Single-residue swaps in a minibinder against a bacterial YCII-related domain-containing protein

The starting design is an 84-residue minibinder that sets one strand and two helices against its target, a bacterial YCII-related domain-containing protein. The structures described here, and every effect on binding, are computed predictions rather than measurements.

Target sequence: MKVIAIMNYIQDKEKLQVTWPAHLLYRQGFLEDGRLRAAGPFADELGALWTLEVETVDEAETIVKGDPLAEAGVCVSSKLYPLGPVVVSPVKVPI

Starting design: SKQVVVKISEDGKLVPPDSPGIGILVVFEEDETLEEAIETLSELISDFEEVISRIKDEKLRKRVRELARILVKGRLRLIEEALQ

Co-folded model of the target and the binder:
């Protein structure tokens, strides 16, 4: 299943930069195993968006909360948007 | 098929994966056909459209829309380079 995760960072660029190498190493593993499909910072650099391919929403939450940015208090909040086929929609019309 | 990770800047250029701050990471399959690459791009657009429609905060929606535009542009750049 696909999950879009939106993360917010503190306004402390120095702390972000100090923690960033650990964050990159953590992220690299999920990029290589295919669970992280896209990642990028917002233009204001106070947050990021990830696209995840995972089995469950709980897996996505565990991945996001295990980030060194989250553990260091740099990532102060996150929101998950599960995506996928409409499970109970009786009408699916291609346009 | 292999997944290769690249970092894409706001202007759609490749940057080193270990760069701090700015850049977009995009996963693609190295052995994607053109048809598969177009389908993957279409899915990316559809996924962002769904999330944007579910975001009620106008400020967040604008942030996500801007990032989505950069990701789509970066994906197109990667497809162009892979077709050489």
């Amino acid at each position: 299943m696909k999950v879009i995760a939106i993360m917010n960072y503190i306004q402390d660029k120095e702390k972000l930069q100090v923690t960033w190498p650990a964050h990159l190493l953590y992220r690299q593993g999920f990029l290589e195993d295919g669970r992280l499909r896209a990642a990028g910072p917002f233009a204001d650099e106070l947050g990021a968006l990830w696209t995840l391919e995972v089995e469950t929403v709980d897996e996505a939450e565990t991945i996001v909360k295990g980030d060194p940015l989250a553990e260091a208090g740099v990532c102060v909040s996150s929101k998950l948007y599960p995506l996928g086929p409409v499970v109970v929609s009786p009408v699916k019309v291609p346009i | 098929s292999k997944q290769v990770v690249v970092k894409i800047s706001e202007d759609g250029k490749l940057v080193p994966p270990d760069s701090p701050g700015i850049g977009i990471l995009v996963v693609f399959e190295e052995d994607e056909t053109l048809e598969e690459a177009i389908e993957t791009l279409s899915e990316l657009i559809s996924d962002f459209e769904e999330v944007i429609s579910r975001i009620k905060d106008e400020k967040l929606r604008k942030r996500v829309r801007e990032l989505a535009r950069i990701l789509v542009k970066g994906r197109l750049r990667l497809i162009e380079e892979a077709l050489q």

The binder's third strand pairs with a target strand through backbone hydrogen bonds, from binder L25 to target A39 and from binder V27 to target R37. Binder E29 also forms a salt bridge with R37. On the binder's first helix, F48, V51, R54 and I55 cover a patch made of target I4, L49, Y81 and L83, while E43 and D47 pair with target K2. On the second helix, R63, V64 and L67 gather around target F42, and R63 makes a salt bridge with target D44. Each mutant carries one swap in the binder and is compared with the working design, the best design up to that point.

1. R to L at position 63, in the second helix, is predicted to bind worse. The arginine lies against target F42 and pairs its charge with target D44, whereas the leucine mutant cannot be placed reliably on the target. Leucine could supply a nonpolar surface for the aromatic ring but has nothing to offer the aspartate, so the lost positive charge is a likely cause. The starting design remains the working design.

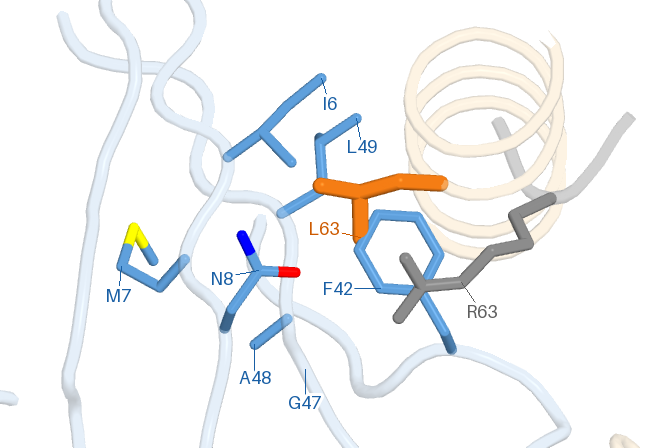
R to L at position 63, laid onto the earlier design's pose, with the old side chain in gray, the new one in orange and target residues including I6, F42 and L49 in blue. Only one of the repeated predictions is pictured each time, with dashes for its possible hydrogen bonds; the discussion ignores those that don't recur across predictions.

2. With E to Q at position 50, in the first helix, the mutant is predicted to bind far better. The glutamate rests against target L83, while the glutamine forms a hydrogen bond to the backbone of target G84. Elsewhere, binder E43 gains contact with target V86 and binder L60 with target F42, and binder V51 loses contact with target L83. A neutral amide, which can both donate and accept hydrogen bonds, may suit this uncharged stretch of the target better than a carboxylate does. This mutant becomes the working design.

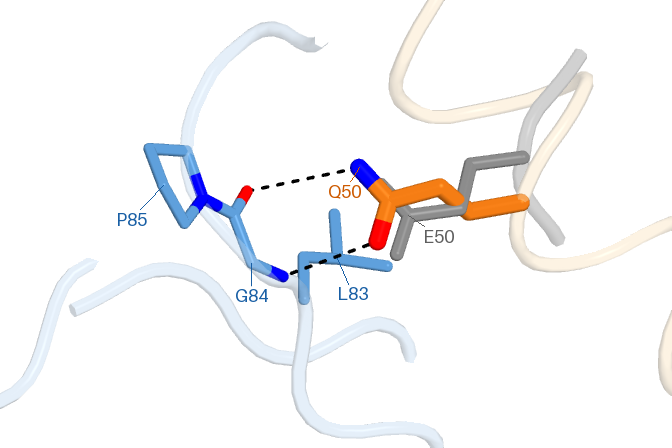
E to Q at position 50, beside target L83, G84 and P85.

3. R to E at position 63 gives a mutant predicted to bind far worse. The arginine's contacts with target F42 and D44 give way to a complex with no dependable arrangement. The swap removes the salt bridge, as leucine does, and also brings a negative charge toward D44. Repulsion between the two acids would plausibly add to the cost, and the swap is dropped.

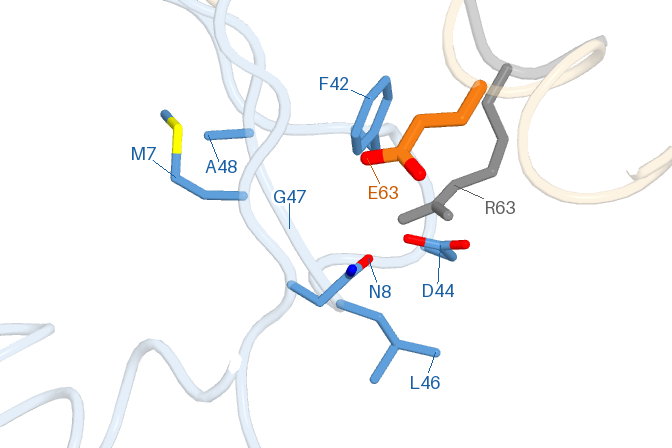
R to E at position 63, laid onto the earlier design's pose near target N8, F42, D44 and L46.

4. After L to E at position 67, in the second helix, predicted binding is far worse. The leucine sits against target F42 and L49, both hydrophobic, and with glutamate the binder's position becomes uncertain. A carboxylate at this spot would probably have to shed water without finding a charged partner in return. The working design keeps L67.

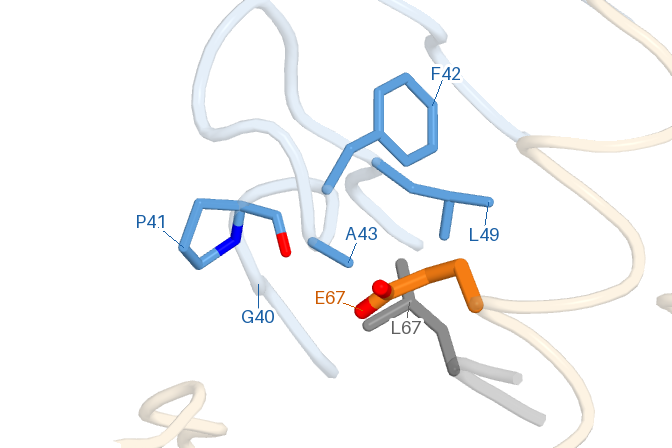
L to E at position 67, with target G40, P41, F42, A43 and L49.

5. The mutant with E to L at position 43, in the first helix, is predicted to bind far worse. The glutamate forms a salt bridge with target K2 and touches target V86, but no trustworthy docking emerges for the leucine version. Leucine might suit the valine, yet it cannot pair with the lysine. Losing an acid near K2 may contribute, although without a reliable structure the cause stays open. E43 is retained.

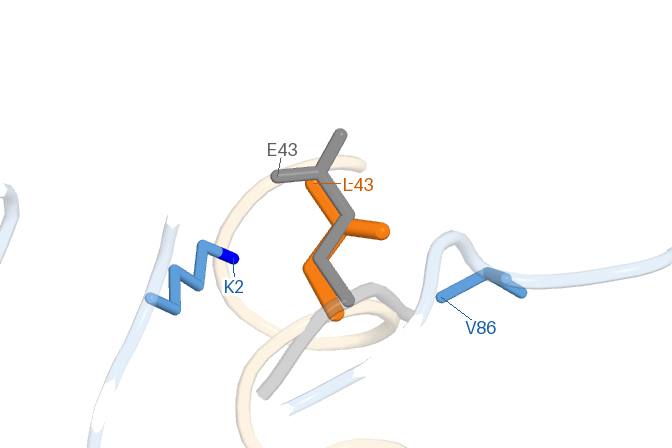
E to L at position 43, near target K2 and V86.

6. V to L at position 51, in the first helix, leaves predicted binding about the same. Leucine meets target I4 and Y81 just as valine does, though binder L60 loses its contact with target F42. The patch appears to have room for a slightly larger aliphatic side chain without rewarding it. The working design keeps the valine.

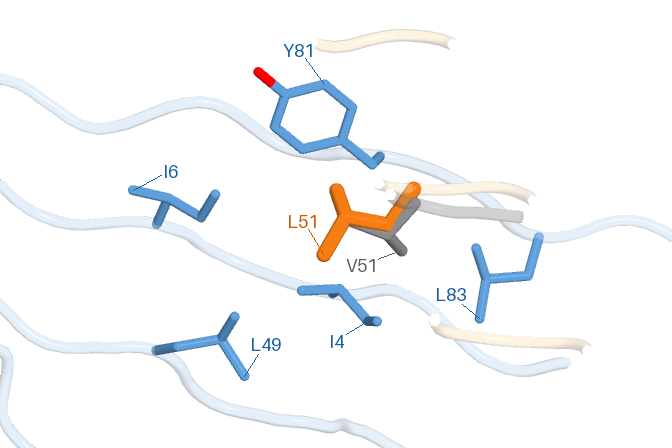
V to L at position 51, among target I4, I6, L49, Y81 and L83.

7. The swap F to I at position 48, in the first helix, is predicted to bind better. Both side chains contact target L49, so the differences lie elsewhere. Binder L44 now settles against target A38 and T51, and binder L67 against target G40. Meanwhile binder E43 loses its salt bridge with target K2 and its contact with V86, and binder Q50 loses its hydrogen bond to target G84. The smaller isoleucine may let the helix seat differently, bringing its neighbours onto the target's strands. The gain despite these losses suggests that neither polar link is indispensable in itself. This mutant, carrying Q50 and I48, becomes the working design.

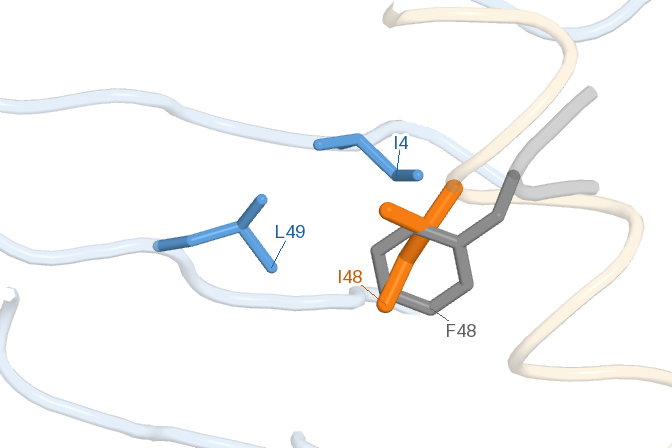
F to I at position 48, next to target I4 and L49.

8. For S to A at position 46, in the first helix, predicted binding is essentially unchanged. Neither residue makes a persistent contact with the target. Alanine generally favors a helix more than serine does, but any such benefit does not show here, and the swap is not carried forward.

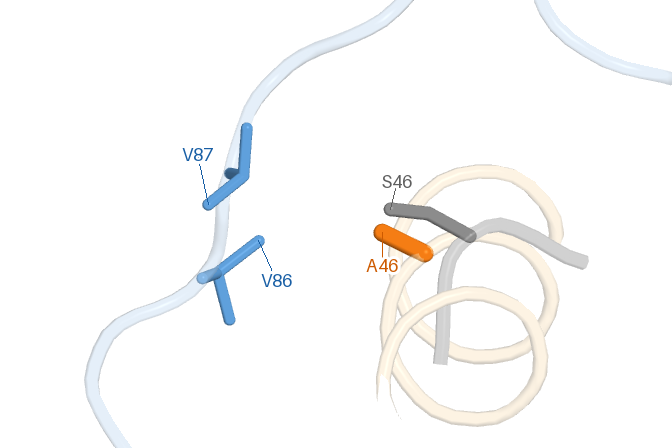
S to A at position 46, with target V86 and V87.

9. R to E at position 63, now made in the design carrying I48, is predicted to bind far worse. The arginine still leans on target F42 and pairs with target D44, and the glutamate mutant again has no well-defined placement. The rearranged contacts of the first helix apparently cannot compensate for a reversed charge beside D44. R63 stays.

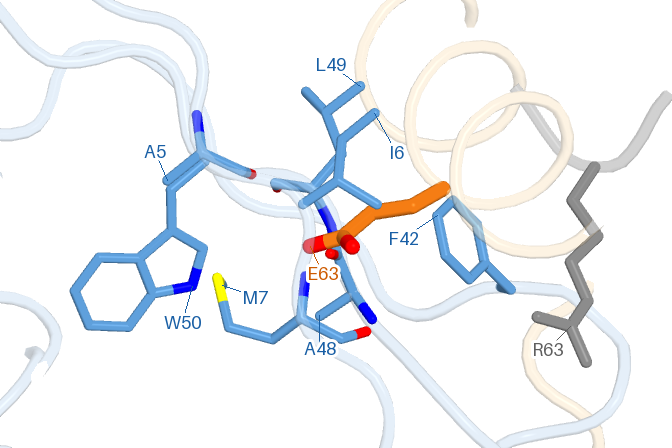
R to E at position 63, laid onto the earlier design's pose near target I6, F42, L49 and W50.

10. With D to M at position 47, in the first helix, the mutant is predicted to bind about as well as the working design. The aspartate touches target K2 and L83 and forms a salt bridge with K2. Methionine gives up that bridge but keeps both neighbours and extends to target I4, T51 and V86. Binder E43 resumes its salt bridge with K2 and touches target V88, and binder I38 reaches target V91, while binder E29 loses its salt bridge with target R37. Wider nonpolar contact and the lost charge pairs may roughly cancel, with E43 taking over at the lysine. The working design keeps D47.

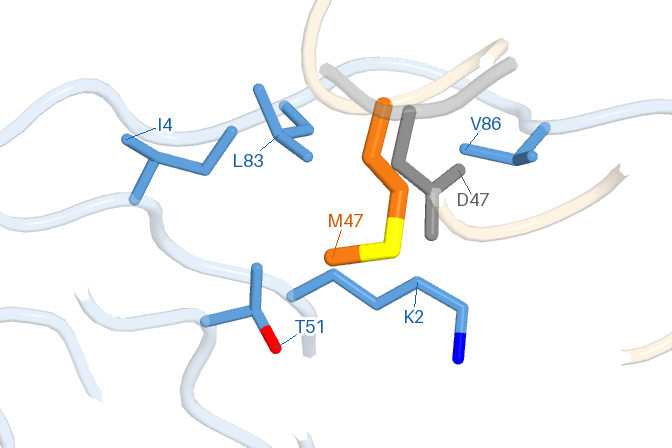
D to M at position 47, surrounded by target K2, I4, T51, L83 and V86.

11. R to K at position 54, in the first helix, makes no appreciable difference to predicted binding. Arginine lies along target Y81 and forms a hydrogen bond to the backbone of target P82. Lysine keeps only the tyrosine contact, which suggests that the hydrogen bond adds little and that either long basic side chain can cover the ring. The arginine is kept.

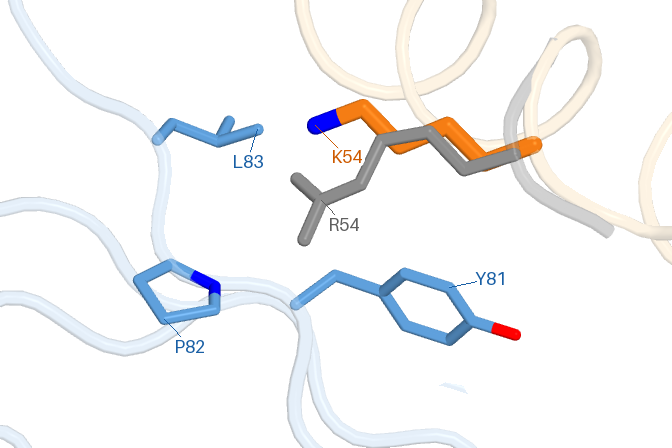
R to K at position 54, beside target Y81, P82 and L83.

12. The mutant with V to A at position 5, in the first strand, is predicted to bind neither better nor worse. Valine only grazes target L31, and alanine has no lasting contact with the target. So marginal a contact seems to cost little when removed. The working design is unchanged.

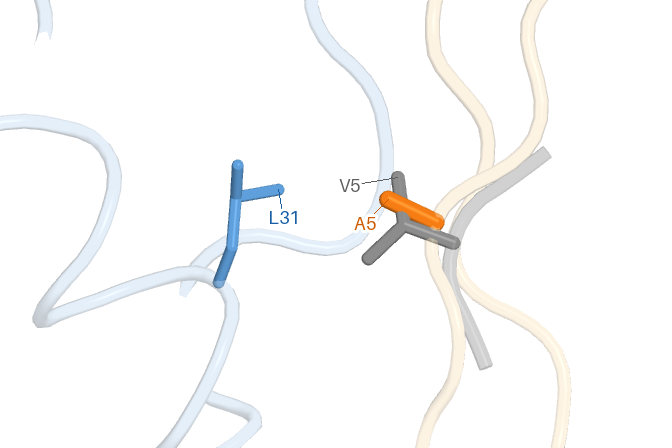
V to A at position 5, near target L31.

13. After L to Q at position 44, in the first helix, predicted binding stays about level. The leucine fits against target A38 and T51. Glutamine loses the alanine contact but remains against T51 and forms a hydrogen bond with it. The site offers both a small nonpolar surface and a hydroxyl group, which may be why a polar side chain of similar size serves as well. L44 is retained.

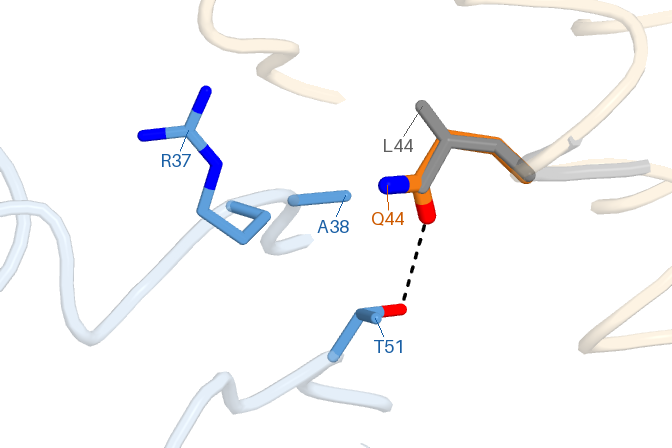
L to Q at position 44, with target R37, A38 and T51.

14. L to F at position 44 yields a mutant predicted to bind far worse. Where leucine meets target A38 and T51, phenylalanine holds no consistent contact with the target. Binder I48 also comes away from target L49, binder L67 from target G40, and binder D47 from its close contact with target K2. A new contact between binder I22 and target E45 and a restored salt bridge between binder E43 and K2 do not make up for this. Since leucine and glutamine both fit, the likely problem is the bulk and rigidity of the ring, which may unseat the helix. The swap is discarded.

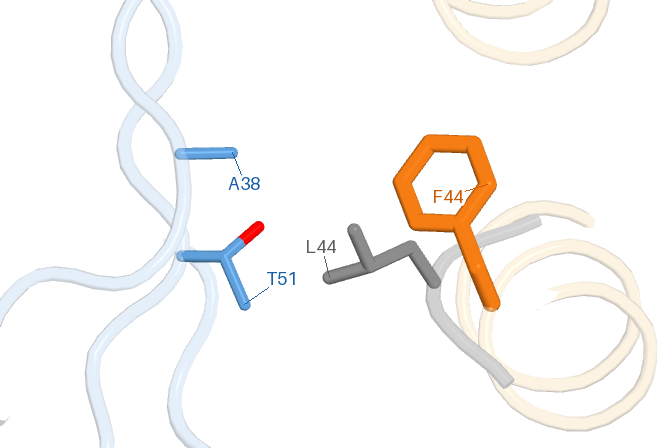
L to F at position 44, by target A38 and T51.

15. For L to I at position 60, in the second helix, predicted binding is comparable to that of the working design. Leucine touches target I6 and F42, whereas isoleucine reaches only I6, which binder I55 now contacts too. Nonpolar contact appears to be redistributed with little net effect, and the working design keeps L60.

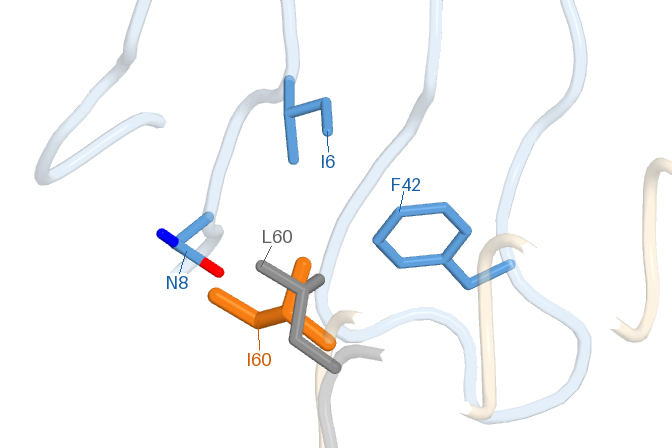
L to I at position 60, near target I6, N8 and F42.

16. With V to D at position 51, the mutant is predicted to bind far worse. Valine nestles against target I4 and Y81, while the aspartate mutant finds no convincing position on the target. Leucine is tolerated here, so the requirement is probably nonpolar character more than exact shape, and a buried charge would be costly. V51 stays.

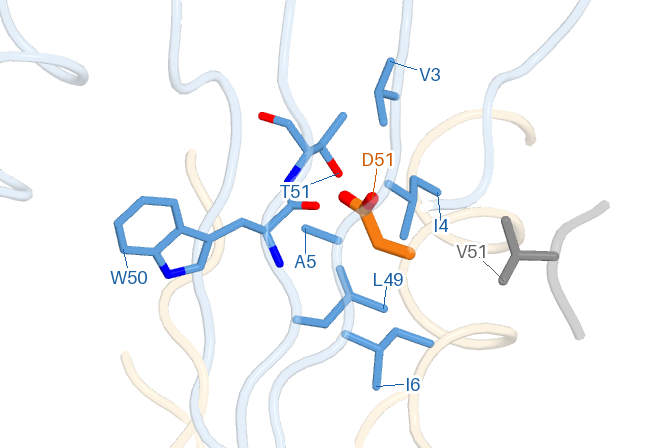
V to D at position 51, laid onto the earlier design's pose near target I4, I6, L49 and T51.

17. E to R at position 35, in the first helix, leaves predicted binding much as it is. Neither side chain engages the target in a sustained way, which probably explains why reversing the charge matters so little. Binder E29 loses its salt bridge with target R37, a change that the contacts at position 35 do not explain. The swap is not adopted.

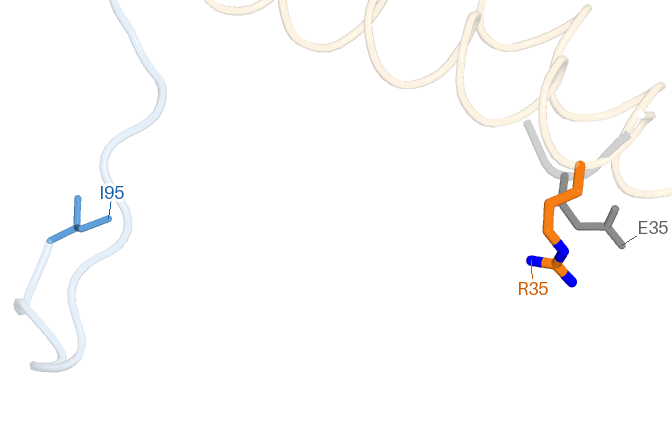
E to R at position 35, shown with target I95.

The best design overall is mutant 7, which combines E to Q at position 50 with F to I at position 48. It is predicted to bind far better than the starting design, and its interface is modelled with confidence.

Final design: SKQVVVKISEDGKLVPPDSPGIGILVVFEEDETLEEAIETLSELISDIEQVISRIKDEKLRKRVRELARILVKGRLRLIEEALQ

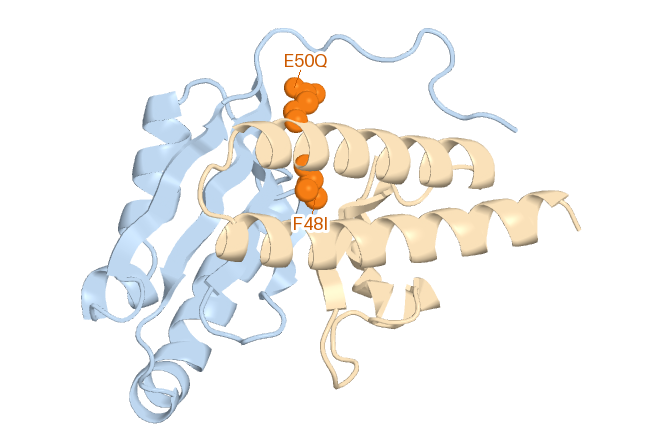
The final complex, with the target in pale blue, the binder in pale orange and the side chains that differ from the start, I48 and Q50, as orange spheres.

For this target, the predictions favor a binder that pairs a strand with the backbone of target R37 and A39 and covers the adjoining hydrophobic surface with aliphatic side chains. The strand pairing, through binder L25 and V27, is present in both the starting and final designs, though no swap tests it. Binder position 51 suits valine or leucine against target I4 and Y81, and position 67 suits leucine against target F42, alongside binder L60 and V64. Isoleucine is preferred to phenylalanine at position 48, facing target L49. Position 44 takes a medium-sized side chain, leucine or glutamine, against target T51.

Among the binder's polar positions, the predictions favor arginine at 63 opposite target D44, neutral glutamine over glutamate at 50, and glutamate over leucine at 43, although the final design shows no salt bridge from E43. Positions 5, 35, 46, 47, 54 and 60 tolerate the swaps tried, and extra contacts alone do not ensure better predicted binding. The changes to avoid are an acid at 51 or 67, a bulky ring at 44, leucine at 43, and loss or reversal of the positive charge at 63.